Substitutions in a minibinder against GSU2791

We start with a helical minibinder of 72 residues, set against the bacterial UPF0145 protein GSU2791.

Target sequence: MIITTTPTIEGKRIVRYCGVVAGEAILGANLFKDLFANIRDMVGGRSATYERELQRARDIALRELEERAEELGATAVVGVDLDYEVMGQGNGMLMVSASGTAVVVE

Starting binder sequence: SKEEVAMLLFGYEYVVGNPDADPEGIKLFLRLFSKEDRREFLRRILERATDEAYRRAAETMIKLMEEVEAEQ

The predicted pose of the binder on its target:
């Protein structure tokens, strides 16, 4: 399935709008227990560590979004947007969300 | 970038829940981010400092950001 940030897919025509779809992944504050405990020993690889966790969360959110689109009979998702929200007052959680419009293209 | 600011805010929430977090570790974490991202982060935590725990953590983060700026 094509998943894209663009509102259309060049060379294809949208023939049905199936609805809005979304996916989410949540990272807990326990991610930081290991990060802060080991940060002194991390040189050069520091950014790769938390970037891997963010990438995994993005992949989970996008996979969930695709599954929702498949359930609607879509062949593509357009207008995909990734958003990041810290929540869980006092617990510390990061929600990575993906949203888009499920469509059928020809 | 919004991902980097979100990560800074996530770290801020950890400090709220862990007031004994090592200040040197927090400073090293803050150094991973650009000056621009840290400035946006500061703006965001001032909006979030609504109760005592959040205010205390915000004061800690501001102090440590100032130390990082002075050392760069």
């Amino acid at each position: 399935m094509i998943i894209t940030t663009t509102p259309t897919i060049e060379g294809k025509r949208i023939v049905r709008y199936c609805g809005v779809v979304a996916g989410e992944a949540i990272l807990g504050a326990n991610l930081f227990k290991d990060l802060f405990a080991n940060i002194r020993d991390m040189v050069g690889g520091r950014s790769a560590t938390y970037e891997r966790e963010l990438q995994r969360a993005r992949d989970i959110a996008l996979r969930e979004l695709e599954e929702r689109a498949e359930e609607l009979g879509a062949t593509a998702v357009v207008g995909v947007d990734l958003d990041y929200e810290v929540m869980g007052q006092g617990n510390g959680m990061l929600m990575v969300s993906a949203s888009g419009t499920a469509v059928v293209v020809e | 970038s919004k991902e980097e600011v979100a990560m800074l805010l996530f770290g801020y929430e950890y400090v709220v829940g862990n007031p004994d977090a090592d200040p040197e570790g927090i400073k090293l974490f803050l150094r991973l981010f650009s000056k621009e991202d840290r400035r946006e982060f500061l703006r965001r935590i001032l909006e979030r400092a609504t109760d005592e725990a959040y205010r205390r953590a915000a004061e800690t983060m501001i102090k440590l950001m100032e130390e990082v700026e002075a050392e760069q």

The binder's first helix lies across target strands and helices, with its Phe10 in a largely nonpolar pocket. Its second helix meets the target's Phe36, Ile39 and Arg40. Every structure and effect on binding here is a prediction model's informed guess, and none has been measured. We compare each mutant with the baseline, the best design so far.

1. We change Glu24 to Val in helix 2, where the glutamate only grazes the target's Arg40. Under this substitution, predicted binding is essentially unaffected, and the baseline stays. Valine rests against Arg40, but this peripheral contact seems to be worth little.

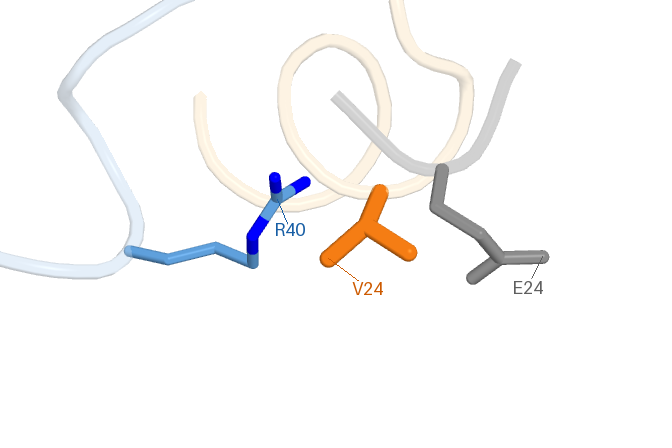
Glu24 to Val beside the target's Arg40, with the old side chain gray, the new one orange and target residues blue, as in every close-up. Throughout, dashed lines are the polar contacts of just the one model drawn; some don't hold up in repeat predictions, and the text doesn't count them.

2. Next come Glu3 to Val and Phe29 to Val. Glu3 lies against the target's Tyr84, and Phe29 against its Phe32, Leu35 and Phe36. For this binder, the pair is predicted to hinder binding, so we drop it. No reliable bound arrangement emerges. Shorter side chains may leave gaps, though we cannot say which matters.

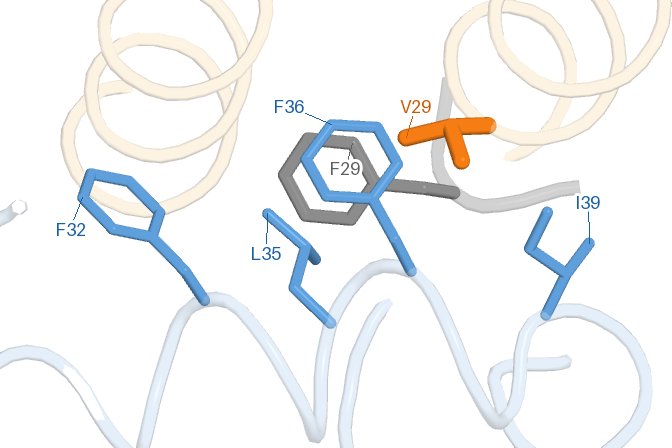
Phe29 to Val, with the target's Phe32, Leu35, Phe36 and Ile39.

3. Now Phe29 to Val comes with Phe10 to Leu, in the pocket lined by target residues 27 to 29, Leu31, Phe32 and 92 to 94. Here's the takeaway: predicted binding holds steady, and so does our baseline. Leu10 keeps most of the pocket, while Val29 touches the target's Phe36 and Ile39. That casts suspicion on Val3 in the previous mutant, unless Leu10 is compensating here.

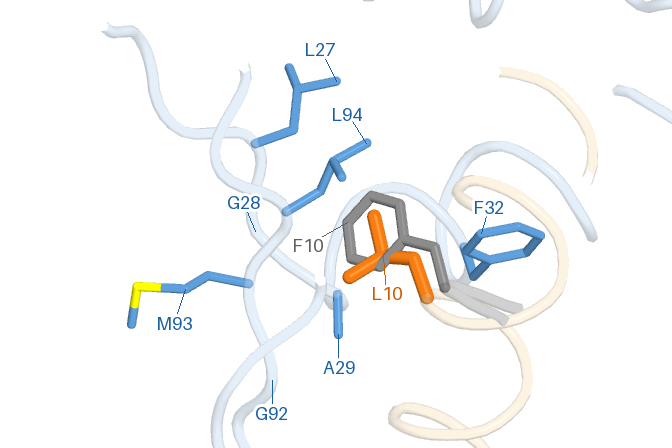
Phe10 to Leu among the target's Leu27, Gly28, Ala29, Phe32, Gly92, Met93 and Leu94.

4. We try Leu28 to Glu and Lys63 to Glu. Leu28 leans on the target's Ile39 and Arg40, while Lys63 has no lasting target contact. Modelled binding by this mutant resembles that of the baseline, which we keep. Glu28 retains Ile39 but loses Arg40, forming no salt bridge despite the opposite charges. Glu63 stays clear of the target.

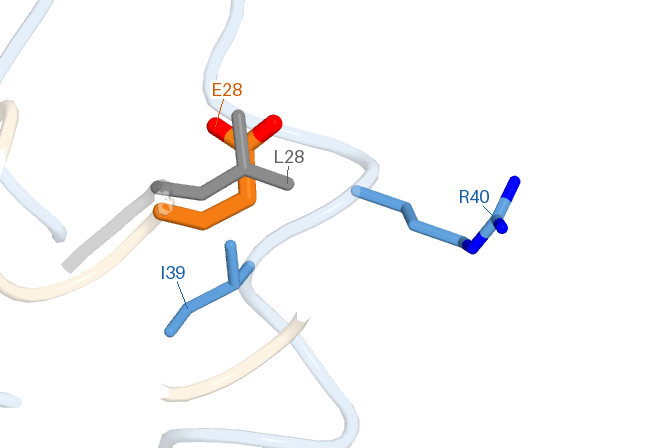
Leu28 to Glu, with the target's Ile39 and Arg40.

5. Consider Phe10 to Leu in the pocket again, now with Tyr54 to His in helix 4, where the tyrosine brushes the target's Gln89 and Gly90. Predicted affinity is raised, and this becomes the baseline. Leu10 holds most of the pocket, His54 skims the target's Gly88, and the binder's Tyr14 gains the target's Ala29 and Asn30. The smaller leucine may let helix 1 settle, but neither substitution is tested alone.

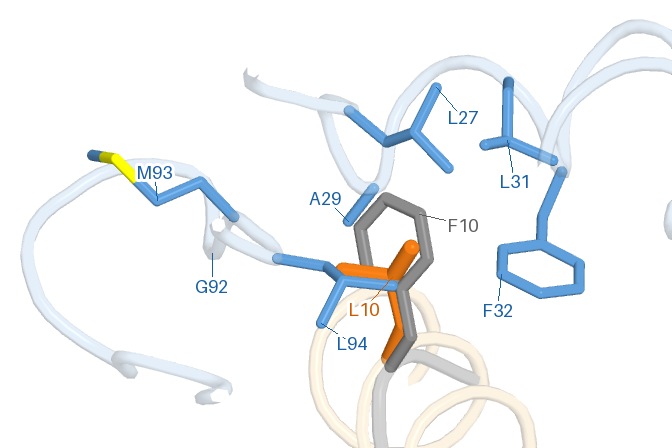
Phe10 to Leu, with the target's Leu27, Ala29, Leu31, Phe32, Gly92, Met93 and Leu94.

6. We change Gly25 to Glu in helix 2, where glycine hardly reaches the target's Phe36 and Ile39. Under this substitution, predicted binding is better, and we carry it forward. Glu25 lies along both residues and forms a salt bridge with the target's Arg40. Its carbon stem probably fills empty space while its tip pairs charges, and glutamate also suits a helix better than glycine does.

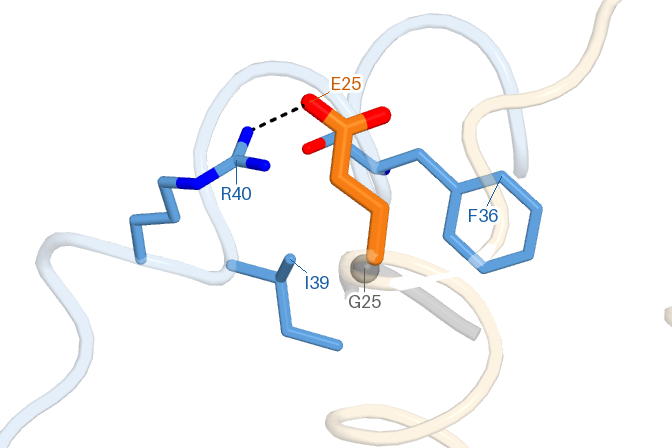
Gly25 to Glu, with the target's Phe36, Ile39 and Arg40.

7. Here we combine Glu4 to Lys, Ile26 to Phe, Leu42 to Arg and Arg44 to Glu. Glu4 has a salt bridge to the target's Arg46, Ile26 touches its Phe36, and the other two, in helix 3, make no steady target contact. The set is predicted to help binding and becomes the baseline. Phe26 keeps Phe36, and the binder's Phe29 gains the target's Tyr50. Aromatic packing may contribute, but Lys4 now sits near a like charge, so the contacts give no clear explanation.

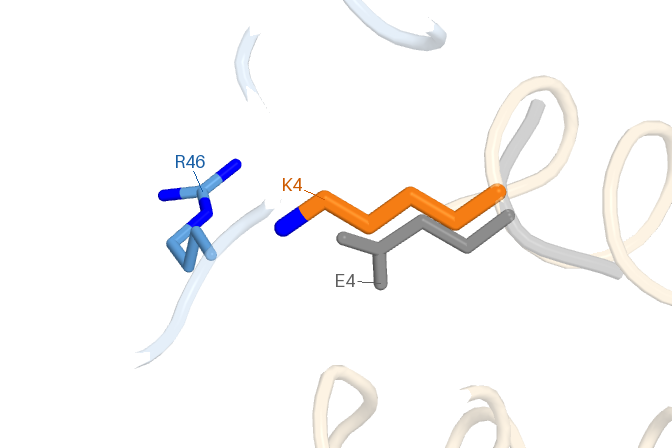
Glu4 to Lys beside the target's Arg46.

8. Next are Glu3 to Arg, Glu13 to Ala, Phe29 to Val and Arg48 to Gln. On the target, Glu3 touches Leu54 and Tyr84, Glu13 meets Gly88 and Gly92, Phe29 sits in the cluster around Phe32, and Arg48 hydrogen-bonds to the Val86 backbone. The takeaway is that predicted binding deteriorates sharply, so we discard the set. Arg3 bridges to the target's Glu51 but approaches its Arg58, and Gln48 bonds to the strand backbone. The binder shifts, and its Met7 leaves the target's Leu31 and Phe32. New polar bonds apparently cannot repay the lost nonpolar contact.

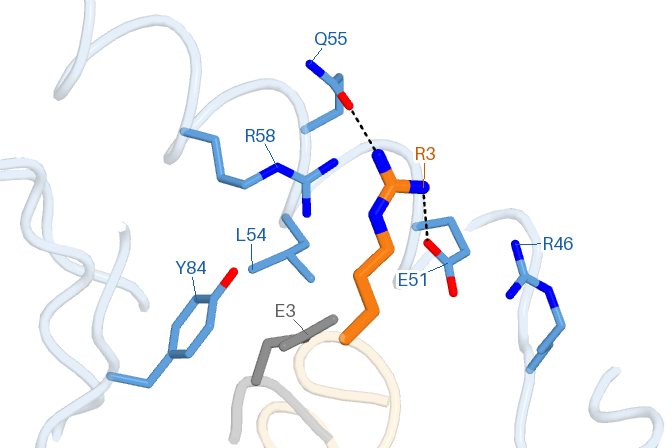
Glu3 to Arg, with the target's Arg46, Glu51, Leu54, Gln55, Arg58 and Tyr84.

9. We try Lys4 to Gly, near the target's Arg46, with Leu10 to Trp in the pocket. Modelled binding trails that of the baseline, which stands. Gly4 scarcely meets Arg46. Trp10 reaches the target's Leu35 and Tyr50 and bonds to its Gly92 backbone, but the binder's Ala6 and Met7 lose contacts. The large ring may displace its neighbors, and glycine may loosen the helix.

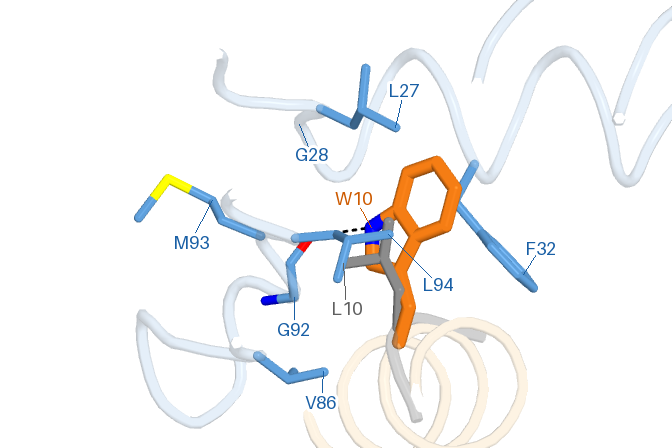
Leu10 to Trp, with the target's Leu27, Gly28, Phe32, Val86, Gly92, Met93 and Leu94.

10. Consider Leu9 to Met, where the leucine rests on the target's Val86. Predicted affinity is greatly lowered, and we keep leucine. Methionine still meets Val86, but the binder's Ala6, Met7 and Leu10 lose the target's Leu94, Leu31 and Gly28, respectively. Branched leucine may brace the helix better, though these small shifts hardly explain so large a drop.

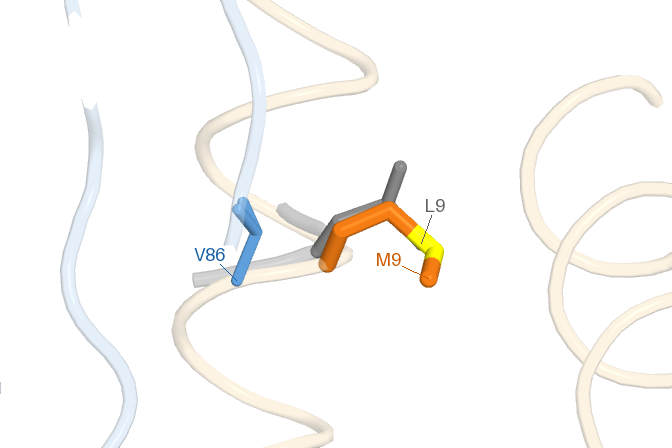
Leu9 to Met beside the target's Val86.

11. Now we combine Met7 to Lys, Tyr14 to His, Phe26 to Tyr and Leu32 to Arg. On the target, Met7 touches Leu31, Phe32, Tyr50 and Leu54, Tyr14 spans the helix from Ala29 to Phe36, Phe26 meets Phe36, and Leu32 meets Gly45. Under these substitutions, predicted binding is far worse, and none is kept. The model finds no dependable placement. Burying lysine's charge is a plausible cause, but every change here adds polarity.

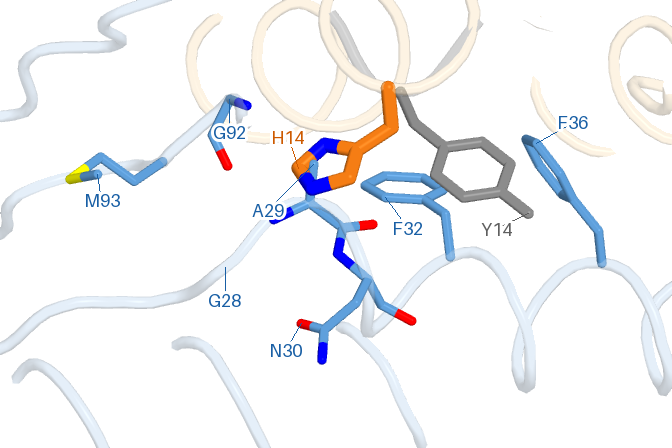
Tyr14 to His, laid onto the earlier design's pose, with target residues including Ala29, Asn30, Phe32 and Phe36.

12. We return Lys4 to Glu, near the target's Arg46, and change Leu28 to Glu, against its Ile39 and Arg40. For this binder, the pair is predicted to hinder binding severely, so the baseline stays. Glu4 does not recover its salt bridge, and the binder's Asp22 loses its own to Arg40. Glu28, tolerated in mutant 4, again touches only Ile39. With Glu25 now nearby, it may crowd in too much negative charge.

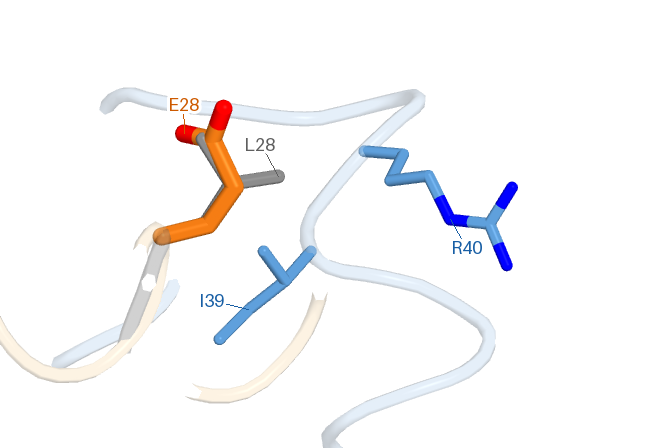
Leu28 to Glu, with the target's Ile39 and Arg40.

13. We change Glu3 to Phe, where glutamate lies against the target's Leu54 and Tyr84. Here's the takeaway: predicted binding deteriorates greatly, and Glu3 stays. There is no trustworthy complex to inspect. The site may favor a flexible acid near the target's Arg58, which would also fit the mutants carrying valine and arginine here.

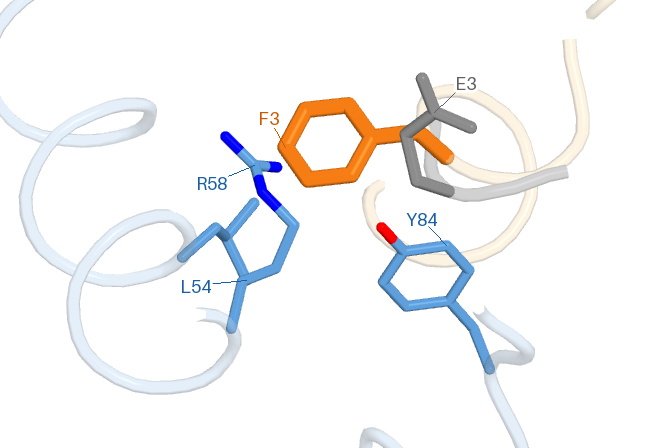
Glu3 to Phe, with the target's Leu54, Arg58 and Tyr84.

14. Next are Ala6 to Ser, against the target's Leu94, and Tyr14 to Phe, along its Ala29 to Phe36 stretch. Modelled binding falls far behind that of the baseline, and we drop both. The binder's position becomes uncertain. Serine may sit poorly against leucine, or the tyrosine hydroxyl may matter near the target's Asn30 and Lys33.

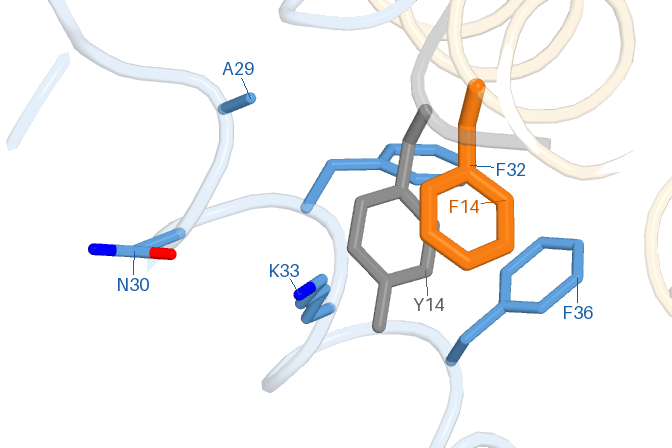
Tyr14 to Phe, with the target's Ala29, Asn30, Phe32, Lys33 and Phe36.

15. Consider Ala6 to Ile, against the target's Leu94, with Met7 to Leu, in the patch around its Phe32 and Tyr50. Predicted affinity is much lowered, so the baseline remains. Again no convincing complex forms. Both residues stay nonpolar, which points toward shape: branched side chains may not fit where alanine and slender methionine do.

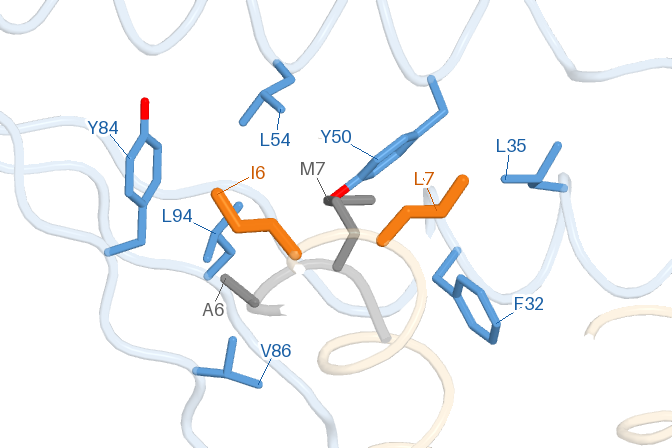
Ala6 to Ile and Met7 to Leu, with target residues including Phe32, Tyr50, Leu54 and Leu94.

16. We combine Leu9 to Tyr, Leu10 to Val, Glu13 to Gln and Glu24 to Val. The old residues respectively meet the target's Val86, fill its pocket, touch its Gly88 and Gly92, and graze its Arg40. Under these substitutions, predicted binding is far worse, and we keep none. Tyr9 retains Val86, Gln13 and Val24 make only glancing contact, and Val10 loses target residues 27 to 29. Valine may be too short for the pocket, though position 9 has proved sensitive too.

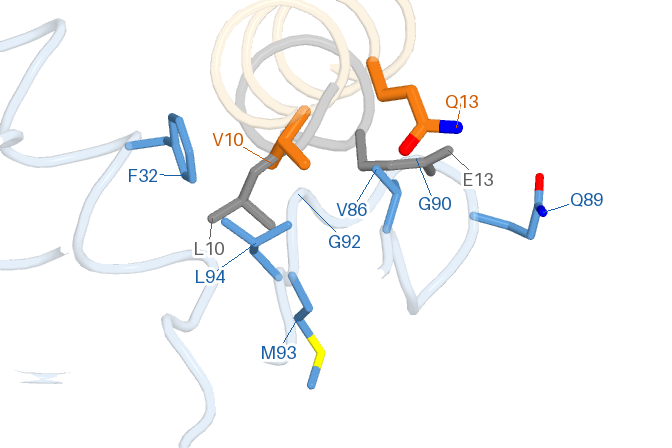
Leu10 to Val and Glu13 to Gln, with target residues including Phe32, Val86, Gln89, Gly92 and Leu94.

The best design is mutant 7, which accumulates the substitutions of mutants 5, 6 and 7. It is predicted to bind far better than the start, with a confidently modelled interface.

Final binder sequence: SKEKVAMLLLGYEYVVGNPDADPEEFKLFLRLFSKEDRREFRREILERATDEAHRRAAETMIKLMEEVEAEQ

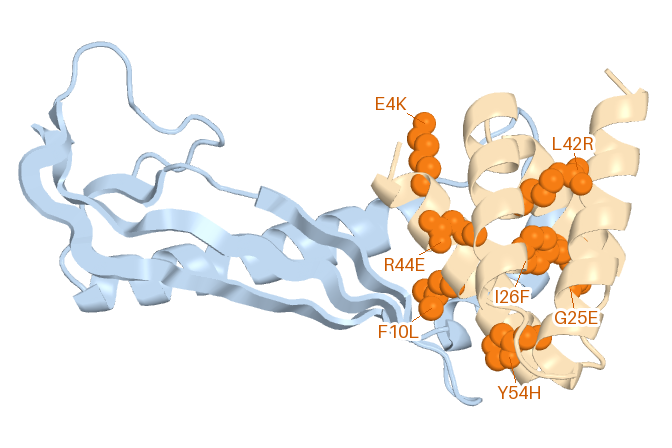
The final complex, with the target pale blue, the binder pale orange and side chains that differ from the start as orange spheres.

So what does this target want? In helix 1, the predictions favor close nonpolar fit: small Ala6, flexible Met7, Leu9 against the target's Val86 and medium-sized Leu10 in the pocket, flanked by Glu3 and Tyr14. In helix 2, they favor Glu25 joining Asp22 at the target's Arg40, with Phe26, Leu28 and Phe29 covering the nonpolar face around its Phe36 and Ile39.

The predictions argue against phenylalanine at binder position 3 and methionine at 9. Less certainly, since these came in combinations, they discourage added bulk or polarity at 6, charge or branching at 7, tryptophan or valine at 10, replacing Tyr14, and another acid at 28 once Glu25 is present.